# Nanobody variants against a putative quinol monooxygenase

The target is a putative quinol monooxygenase from Pseudomonadota.

Target sequence: MTIVSKIAFFAARRGQEERLGQSLLALVALSRAEAGSLRYEILQDASDHGLWIAVEDWRSIEAYESHMGTEYVRGFLSMVPSLCDGEPDIRTYRKRSTTDSCPALNRQD

Starting nanobody: QLQLVESGGGLVQAGGSMRLSCAASRNFEYYKIGWHRQAPGKQRELVAKIYFKYTDYADSVKGRFTISRDNTKNTVYLQMNSLKVEDTAVYYCAAESQFSGEEYWGQGTQVTVSS

This is the structural model for those sequences.
């Protein structure tokens, strides 16, 4: 099974910046609890607080498709037209690096 | 805008098989894709739909029809087996954006099943 990586870019509608962020953050615990989840992180742009990113690693394409079919994800997606300026830009990647066991202490540049 | 083009329709004998194709003008990964059909004098009805790995079928076609997709070709297929005269209809491909709810429809392809 090949790890499937997704990076999703969200731009909040004016006035919806906090609601978008709260809605994305509400996905974290549920997403991480799925058996196929390897990584699920929500990032906010440091300068433009209306711009948000989800960084996701899934054990397989089947695991990602299961995630997309859950009621909680479908519930979030139904709010996207009211929360976001345009459709989210979701891009698919193949993870080429491996997870380091102790990167900070072992990196000697 | 997403454009949909159906192909594969035509005349087939009862008991036969036929495959319909629906080609999308761009990536449709995050769309709910469905086949609908409209027989003469009848209301249009959903036949089958697909969203990622999730499929659903009208009771009248379960076990005979299979919907599938190939994201590399931006194409959805309807495999129709054990065709019956009552399957005669114009078949339409439809796509609904998961993010906006906006719907797009093809022009339809005629399927005629003769006894």
């Amino acid at each position: 099974m090949t790890i499937v990586s997704k990076i999703a870019f969200f731009a909040a509608r004016r006035g919806q910046e906090e609601r978008l962020g709260q809605s994305l953050l509400a996905l974290v615990a549920l997403s991480r609890a799925e058996a196929g989840s390897l990584r699920y992180e929500i990032l906010q742009d440091a300068s433009d607080h209306g711009l948000w990113i989800a960084v996701e690693d899934w054990r397989s394409i089947e695991a990602y498709e299961s995630h997309m079919g859950t009621e909680y994800v479908r519930g979030f997606l139904s709010m996207v037209p009211s929360l976001c300026d345009g459709e989210p830009d979701i891009r698919t990647y193949r993870k080429r690096s491996t997870t380091d066991s102790c990167p900070a202490l072992n990196r000697q540049d | 805008q997403l454009q949909l083009v159906e192909s594969g329709g035509g005349l087939v004998q009862a008991g036969g098989s036929m495959r319909l194709s629906c080609a999308a003008s761009r990536n449709f990964e995050y769309y709910k894709i469905g086949w609908h059909r409209q027989a003469p004098g009848k209301q249009r009805e959903l036949v089958a739909k697909i969203y990622f790995k999730y499929t659903d079928y009208a009771d009248s076609v379960k076990g005979r029809f299979t919907i599938s997709r190939d994201n590399t070709k931006n194409t959805v297929y309807l495999q129709m087996n054990s065709l019956k005269v009552e399957d005669t209809a114009v078949y339409y491909c439809a796509a609904e954006s998961q993010f906006s709810g906006e719907e797009y429809w093809g022009q339809g392809t005629q399927v005629t099943v003769s006894s």

All structures here are computed, and each effect comes from comparing predictions rather than measurements.

## The three binding loops

The first mutant combines Tyr51Ile and Lys53Leu in the binder's CDR2 with Phe99Met in CDR3 (numbering is sequential along each chain). Our model estimates that they greatly diminish binding relative to the starting design, which remains the reference. Originally, Tyr51 hydrogen-bonds to the backbone of target Met68, Lys53 lies against target Glu65 and Ser66, and Phe99 rests on a largely nonpolar target patch of Leu77, Val80, Glu87, Pro88 and Ile90. The mutant has no reliable bound structure, and the loss cannot be assigned to any one mutation.

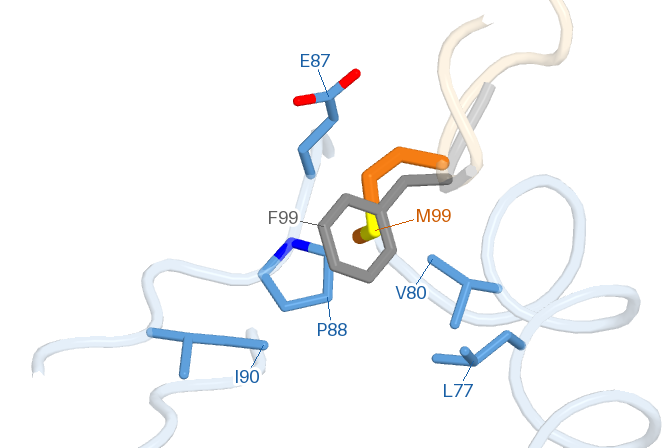
Phe99Met overlaid on the reference pose, with the old side chain gray, the new one orange, and target Leu77, Val80, Glu87, Pro88 and Ile90 blue. Each close-up shows one of several predicted models, with close polar atoms joined by dashes; the text goes by what most predictions agree on, which may be fewer bonds.

Lys32Glu in CDR1, compared with the reference, produces much looser predicted binding. Lys32 sits near target Arg74, so reversing its charge might seem to relieve a repulsion. Yet the model can no longer place the binder with confidence, and the contacts do not explain why.

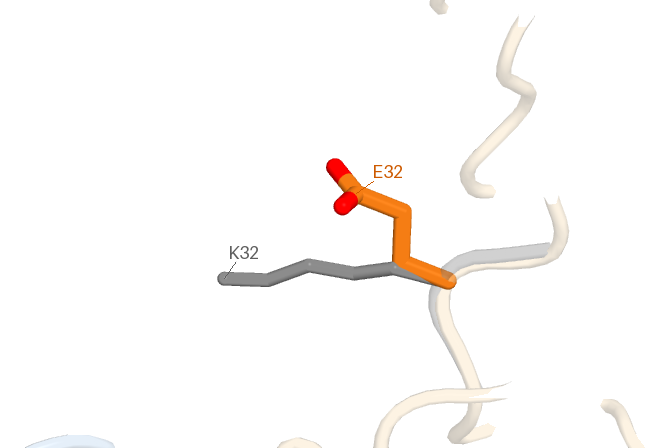
Lys32Glu overlaid on the reference pose, with no target residue near enough to draw.

The binder bearing Phe99Pro is predicted to engage the target far less tightly than the reference does. No dependable complex emerges. Proline probably cannot cover the target surface from Leu77 to Ile90 as the aromatic ring does, and it may also distort the CDR3 backbone.

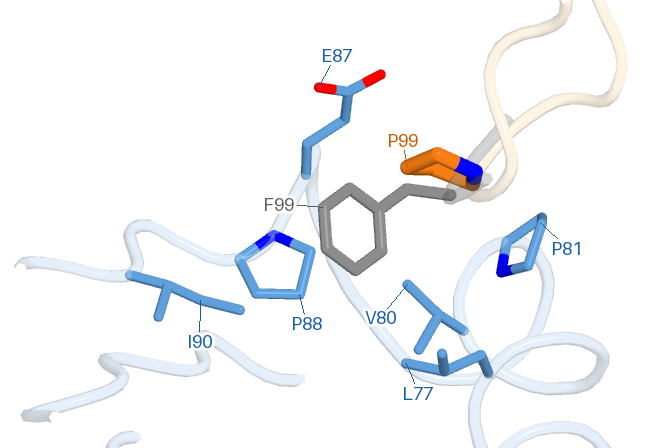
Phe99Pro on the reference pose, among target Leu77, Val80, Pro81, Glu87, Pro88 and Ile90.

For the Gln98Ile mutant in CDR3, we'd expect binding to be much stronger than the reference's. Glutamine rests against target Leu77, whereas isoleucine only grazes target Met68 and Leu77. Nearby, binder Ser100 gains a hydrogen bond and packing with target Glu87, while Phe99 loses touch with target Val80. A nonpolar, branched side chain may suit these greasy neighbours, though such light contact suggests that the benefit lies partly in how the loop settles. This mutant becomes the reference.

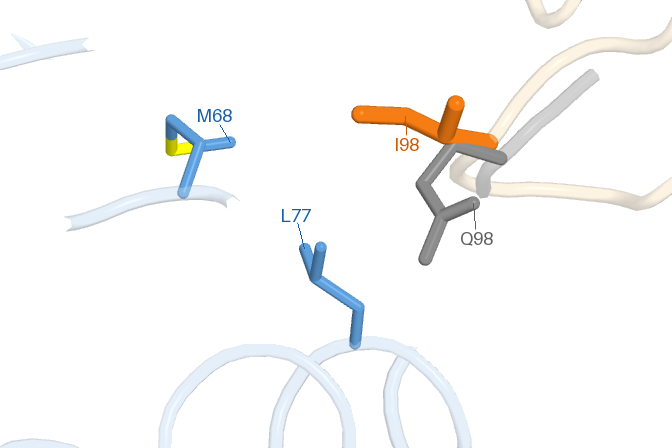
Gln98Ile beside target Met68 and Leu77.

Next comes Lys32Glu again, now alongside Ile98: predicted binding worsens. The like-charge pairing with target Arg74 disappears, but Glu32 forms no lasting contact in its place. The contacts give no clear reason for the loss, and the reference keeps its lysine.

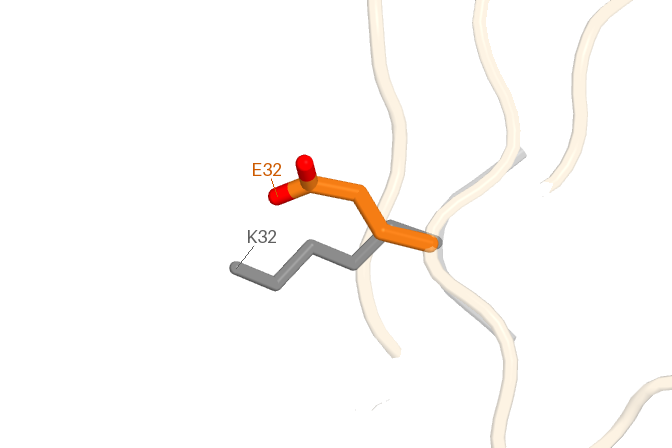
Lys32Glu, with no target residue within drawing distance.

For this binder, Tyr51Arg is predicted to hinder binding severely. In the reference, Tyr51 hydrogen-bonds to the backbone of target Met68 and leans on both that residue and target Arg74. The mutant cannot be positioned reliably. A plausible reading is that arginine gives up the ring's fit while bringing a positive charge close to another.

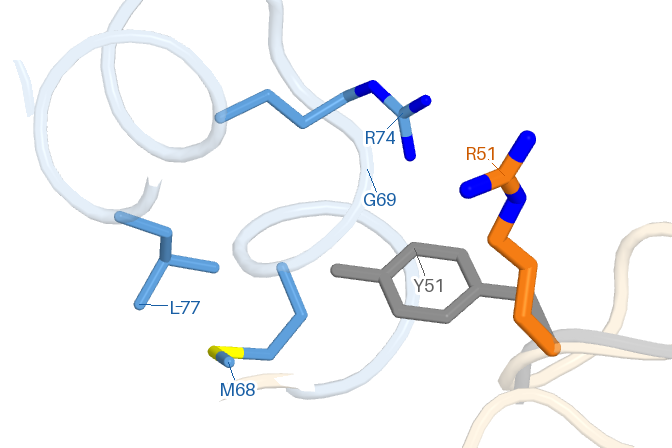
Tyr51Arg on the reference pose, near target Met68, Gly69, Arg74 and Leu77.

The next mutant joins Lys32Glu in CDR1, Phe52Met in CDR2 and Glu103Thr in CDR3. Our model estimates that together they boost binding. Met52 keeps the phenylalanine's contacts with target Glu65 and Met68 but not Tyr64, and neither Glu32 nor Thr103 touches the target consistently. Target Glu65 gains a backbone hydrogen bond with binder Lys53 and packing from binder Tyr54, while Tyr51 loses its bond to target Met68. These shifts single out no mutation, and all three pass into the new reference.

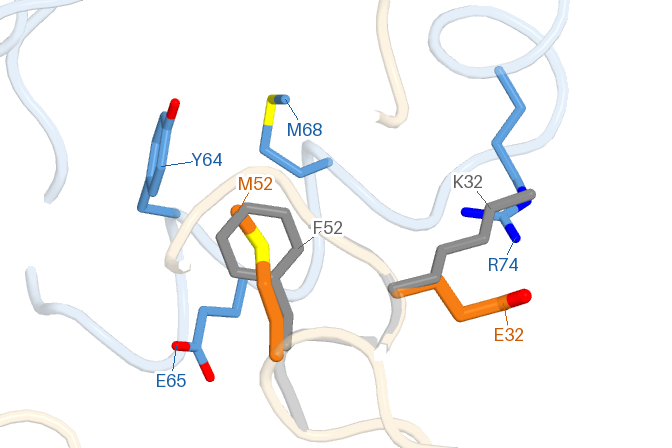
Phe52Met and Lys32Glu, shown with target Tyr64, Glu65, Met68 and Arg74.

## The target's helices and the patch around Glu87

Introducing Lys53Arg, Tyr54His and Ile98Val into the binder produces looser modelled binding than the reference shows. Arg53 still lies along target Glu62, Glu65 and Ser66, but lacks the lysine's salt bridge to the first and hydrogen bonds to the other two. His54 keeps only the contact with target Gly69, losing the tyrosine's bonds to the target backbone at Glu65 and Ser66. Val98 just brushes target Leu77. The lost polar contacts may account for the decline, although this mutant cannot separate the three changes.

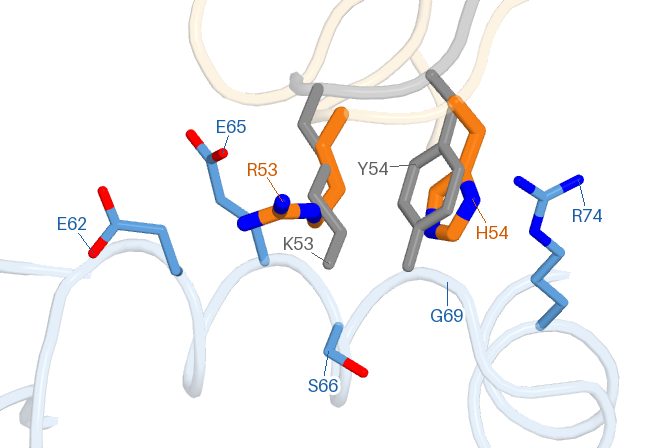
Lys53Arg and Tyr54His with target Glu62, Glu65, Ser66, Gly69 and Arg74.

The binder bearing Glu29Asn, Tyr54Ile and Ile98Gly is expected to engage the target much less tightly than the reference does. With no trustworthy pose, only the chemistry can be weighed. Asn29 in CDR1 lacks the charge for the salt bridge to target Lys6, Ile54 has no side-chain group for hydrogen bonding, and Gly98 may make CDR3 floppier. Any of these could contribute.

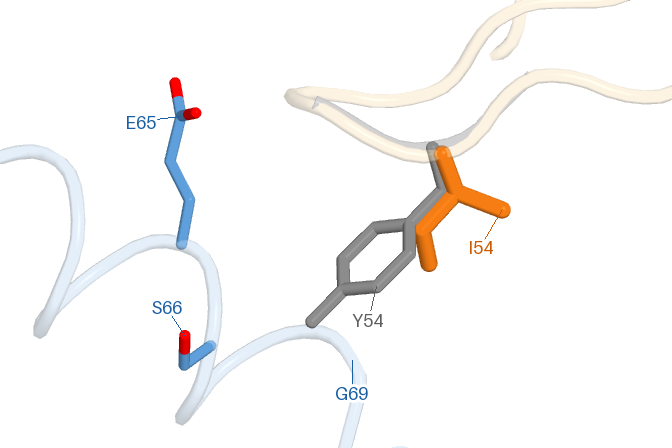
Tyr54Ile on the reference pose, near target Glu65, Ser66 and Gly69.

For the Ser97Lys mutant in CDR3, we'd expect weaker binding than the reference's. The serine's hydrogen bond to target Glu87 gives way to a salt bridge and packing. Binder Arg69 also pairs with target Glu65, and Tyr51 recovers its backbone bond. Against that, Ser100 stops packing against target Glu87, and Tyr54 trades its hold on target Glu65 for packing at Ser66. The longer side chain may unsettle its neighbours by more than the new charge pairs repay, and Ser97 stays.

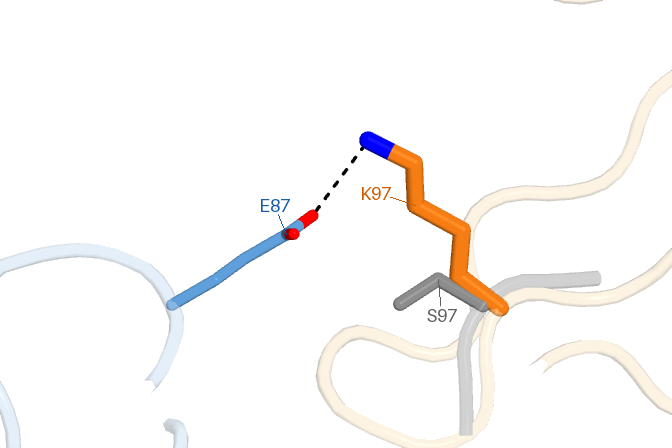
Ser97Lys beside target Glu87.

With Glu29Thr, Tyr51Pro and Phe99Ile together, predicted binding worsens sharply. The model finds no convincing arrangement of the two proteins. The mutations remove the charge that pairs with target Lys6, the ring against target Met68 and Arg74, and the ring on the target's Leu77 patch. Since all three loops change at once, the share of each is unknown.

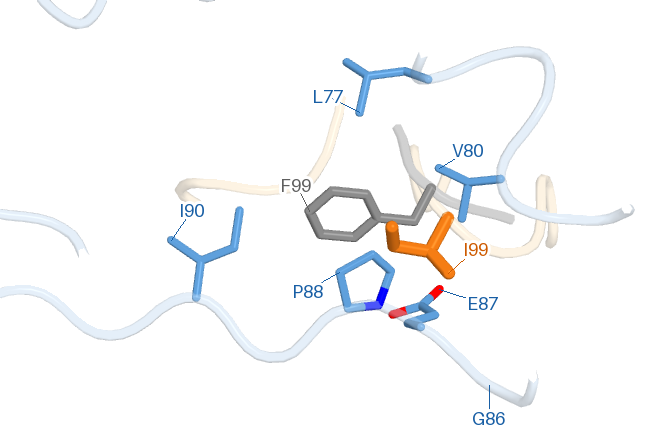
Phe99Ile on the reference pose, among target Leu77, Val80, Gly86, Glu87, Pro88 and Ile90.

For this binder, Ile98Val alone is roughly neutral in the prediction, and the reference keeps isoleucine. Valine sits against target Leu77, where isoleucine lightly touches both Leu77 and Met68, and binder Tyr54 loses its packing with target Glu65. Either branched, nonpolar residue appears to serve. This suggests that the earlier loss with Lys53Arg, Tyr54His and Ile98Val arises in CDR2.

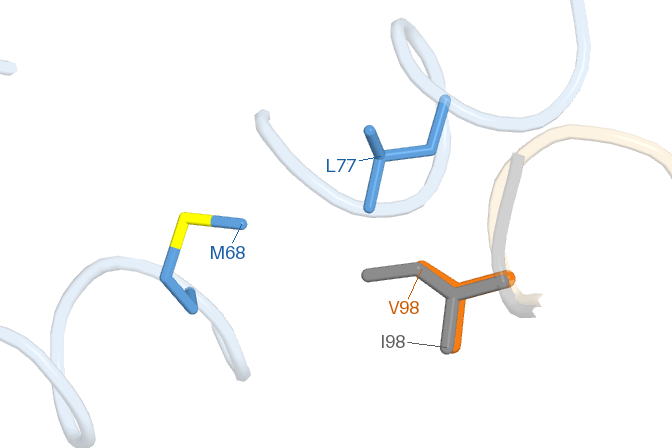
Ile98Val near target Met68 and Leu77.

Our model estimates that Tyr54Leu diminishes binding. Leucine keeps the contact with target Gly69 and reaches target Arg74, but makes neither of the tyrosine's bonds to the target backbone at Glu65 and Ser66. Binder Lys53 also loses its backbone bond with target Glu65, although Tyr51 regains its own with Met68. Nonpolar bulk alone seems a poor substitute for tyrosine's shape and polar tip.

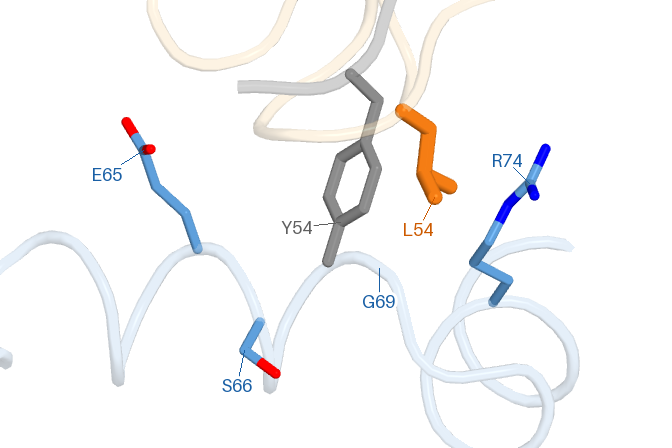
Tyr54Leu with target Glu65, Ser66, Gly69 and Arg74.

Phe99Asp in the binder, compared with the reference, produces far looser predicted binding. No credible bound structure results. Aspartate would put a small, charged group on a mostly hydrophobic surface, next to the like charge of target Glu87. Every replacement of Phe99 so far, alone or in company, fares badly, which suggests that the missing ring is a common factor.

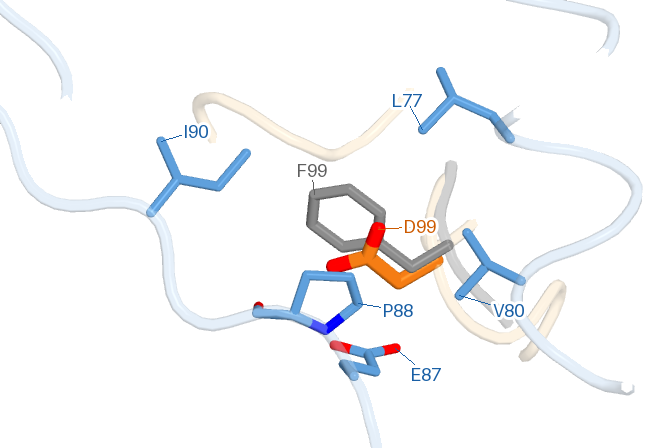
Phe99Asp on the reference pose, among target Leu77, Val80, Glu87, Pro88 and Ile90.

## CDR2 against target Glu65 and Met68

The binder bearing Met52Lys, Lys53Tyr and Tyr54Thr is predicted to engage the target far less tightly than the reference does. Its placement is too uncertain to read contacts from. Judging by the reference, Lys52 would bring a charge against target Met68, Tyr53 would forfeit the salt bridge to target Glu62, and Thr54 may be too short to reach the helix. Their separate costs are unresolved.

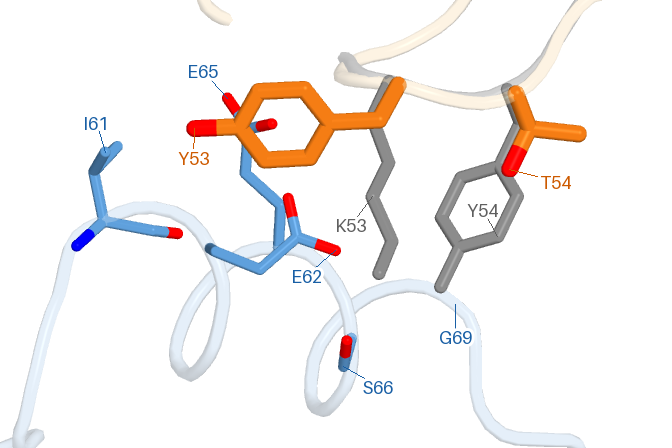
Lys53Tyr and Tyr54Thr on the reference pose, with target Ile61, Glu62, Glu65, Ser66 and Gly69.

For Met52Phe, which restores the starting residue, we'd expect binding to be stronger than the reference's. Both side chains lie against target Glu65 and Met68, so the rigid ring may simply fit that surface better. Binder Tyr51 regains its hydrogen bond to the Met68 backbone, while binder Tyr30 loses contact with Met68 and Tyr54 lets go of Glu65. Because predicted binding improves anyway, that last contact appears dispensable. This mutant becomes the reference.

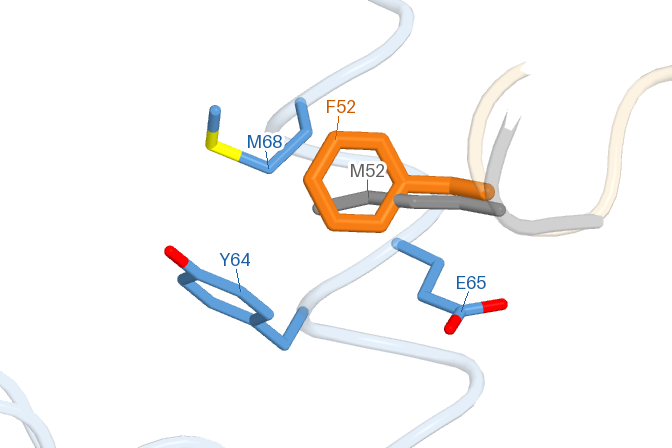
Met52Phe beside target Tyr64, Glu65 and Met68.

Next is Tyr51Phe: modelled binding worsens greatly. The ring still meets target Met68, but the hydrogen bond to its backbone and the packing against target Arg74 are gone, as is the backbone bond between Lys53 and target Glu65. New contacts from binder Tyr30, Phe52 and Tyr54 do not compensate. Only a hydroxyl is removed, and it probably helps seat the ring as well as bonding, since the Met52 reference manages without that bond.

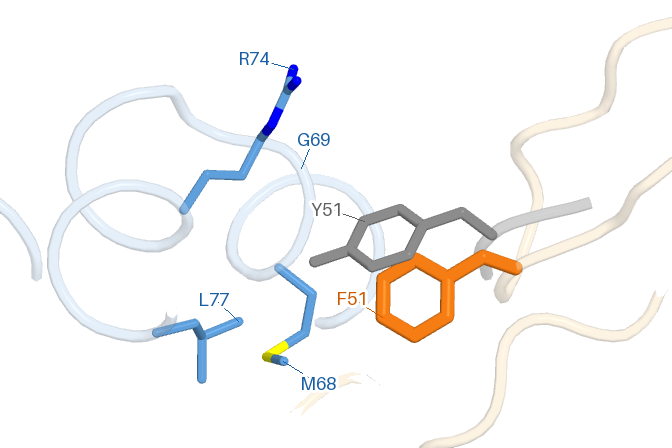
Tyr51Phe with target Met68, Gly69, Arg74 and Leu77.

For this binder, Phe52His is expected to hinder binding severely. Histidine stays against target Glu65 and adds a hydrogen bond to it, but leaves target Met68. Binder Tyr51 loses both its backbone bond and its contact with target Arg74, and Lys53 loses its backbone bond, although binder Tyr30 returns to Met68. The predicted order of phenylalanine, methionine and then histidine suggests that hydrophobic cover for target Met68 matters more here than an extra polar bond.

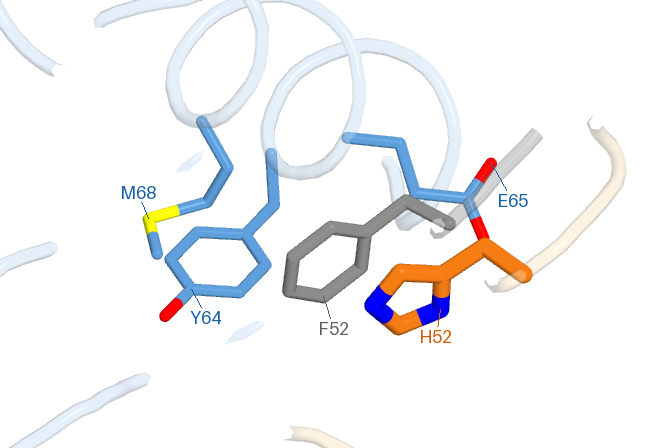
Phe52His beside target Tyr64, Glu65 and Met68.

## The whole interface

The best design overall carries Lys32Glu, Gln98Ile and Glu103Thr. It is predicted to bind far better than the start, with a confidently modelled interface.

Final nanobody: QLQLVESGGGLVQAGGSMRLSCAASRNFEYYEIGWHRQAPGKQRELVAKIYFKYTDYADSVKGRFTISRDNTKNTVYLQMNSLKVEDTAVYYCAAESIFSGETYWGQGTQVTVSS

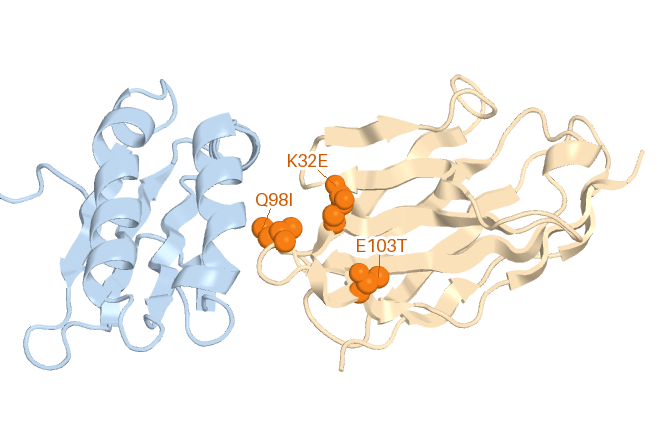
The final complex, with the target pale blue, the binder pale orange, and the side chains from Lys32Glu, Gln98Ile and Glu103Thr as orange spheres.

Of these mutations, only Gln98Ile shows a predicted gain as a single change. Lys32Glu alone is unfavorable both times, and the second of those mutants differs from the final design only at position 103. That points indirectly to a benefit from Glu103Thr, at least alongside Glu32, which no direct target contact explains.

The predictions favor a binder that presents aromatic side chains to two parts of this target. Along the helical surface around target Met68, they favor Tyr51 with its hydroxyl intact, a hydrophobic ring at 52, and tyrosine over leucine at 54. On the target patch of Leu77, Pro88 and Ile90, they favor Phe99, supported by isoleucine or valine at 98 and by the small, polar Ser97 and Ser100 bonding to target Glu87. Binder Lys53 and Glu29 supply salt bridges to target Glu62 and Lys6 and look worth keeping, though they are changed only in combinations. Binder Tyr30 hydrogen-bonds to target Lys6 and Tyr64 but, like Ser100, is never varied.

The predictions disfavor arginine or phenylalanine at binder position 51, histidine at 52, lysine at 97, and proline or aspartate at 99. They also caution against adding a charge merely because the target offers an opposite one nearby.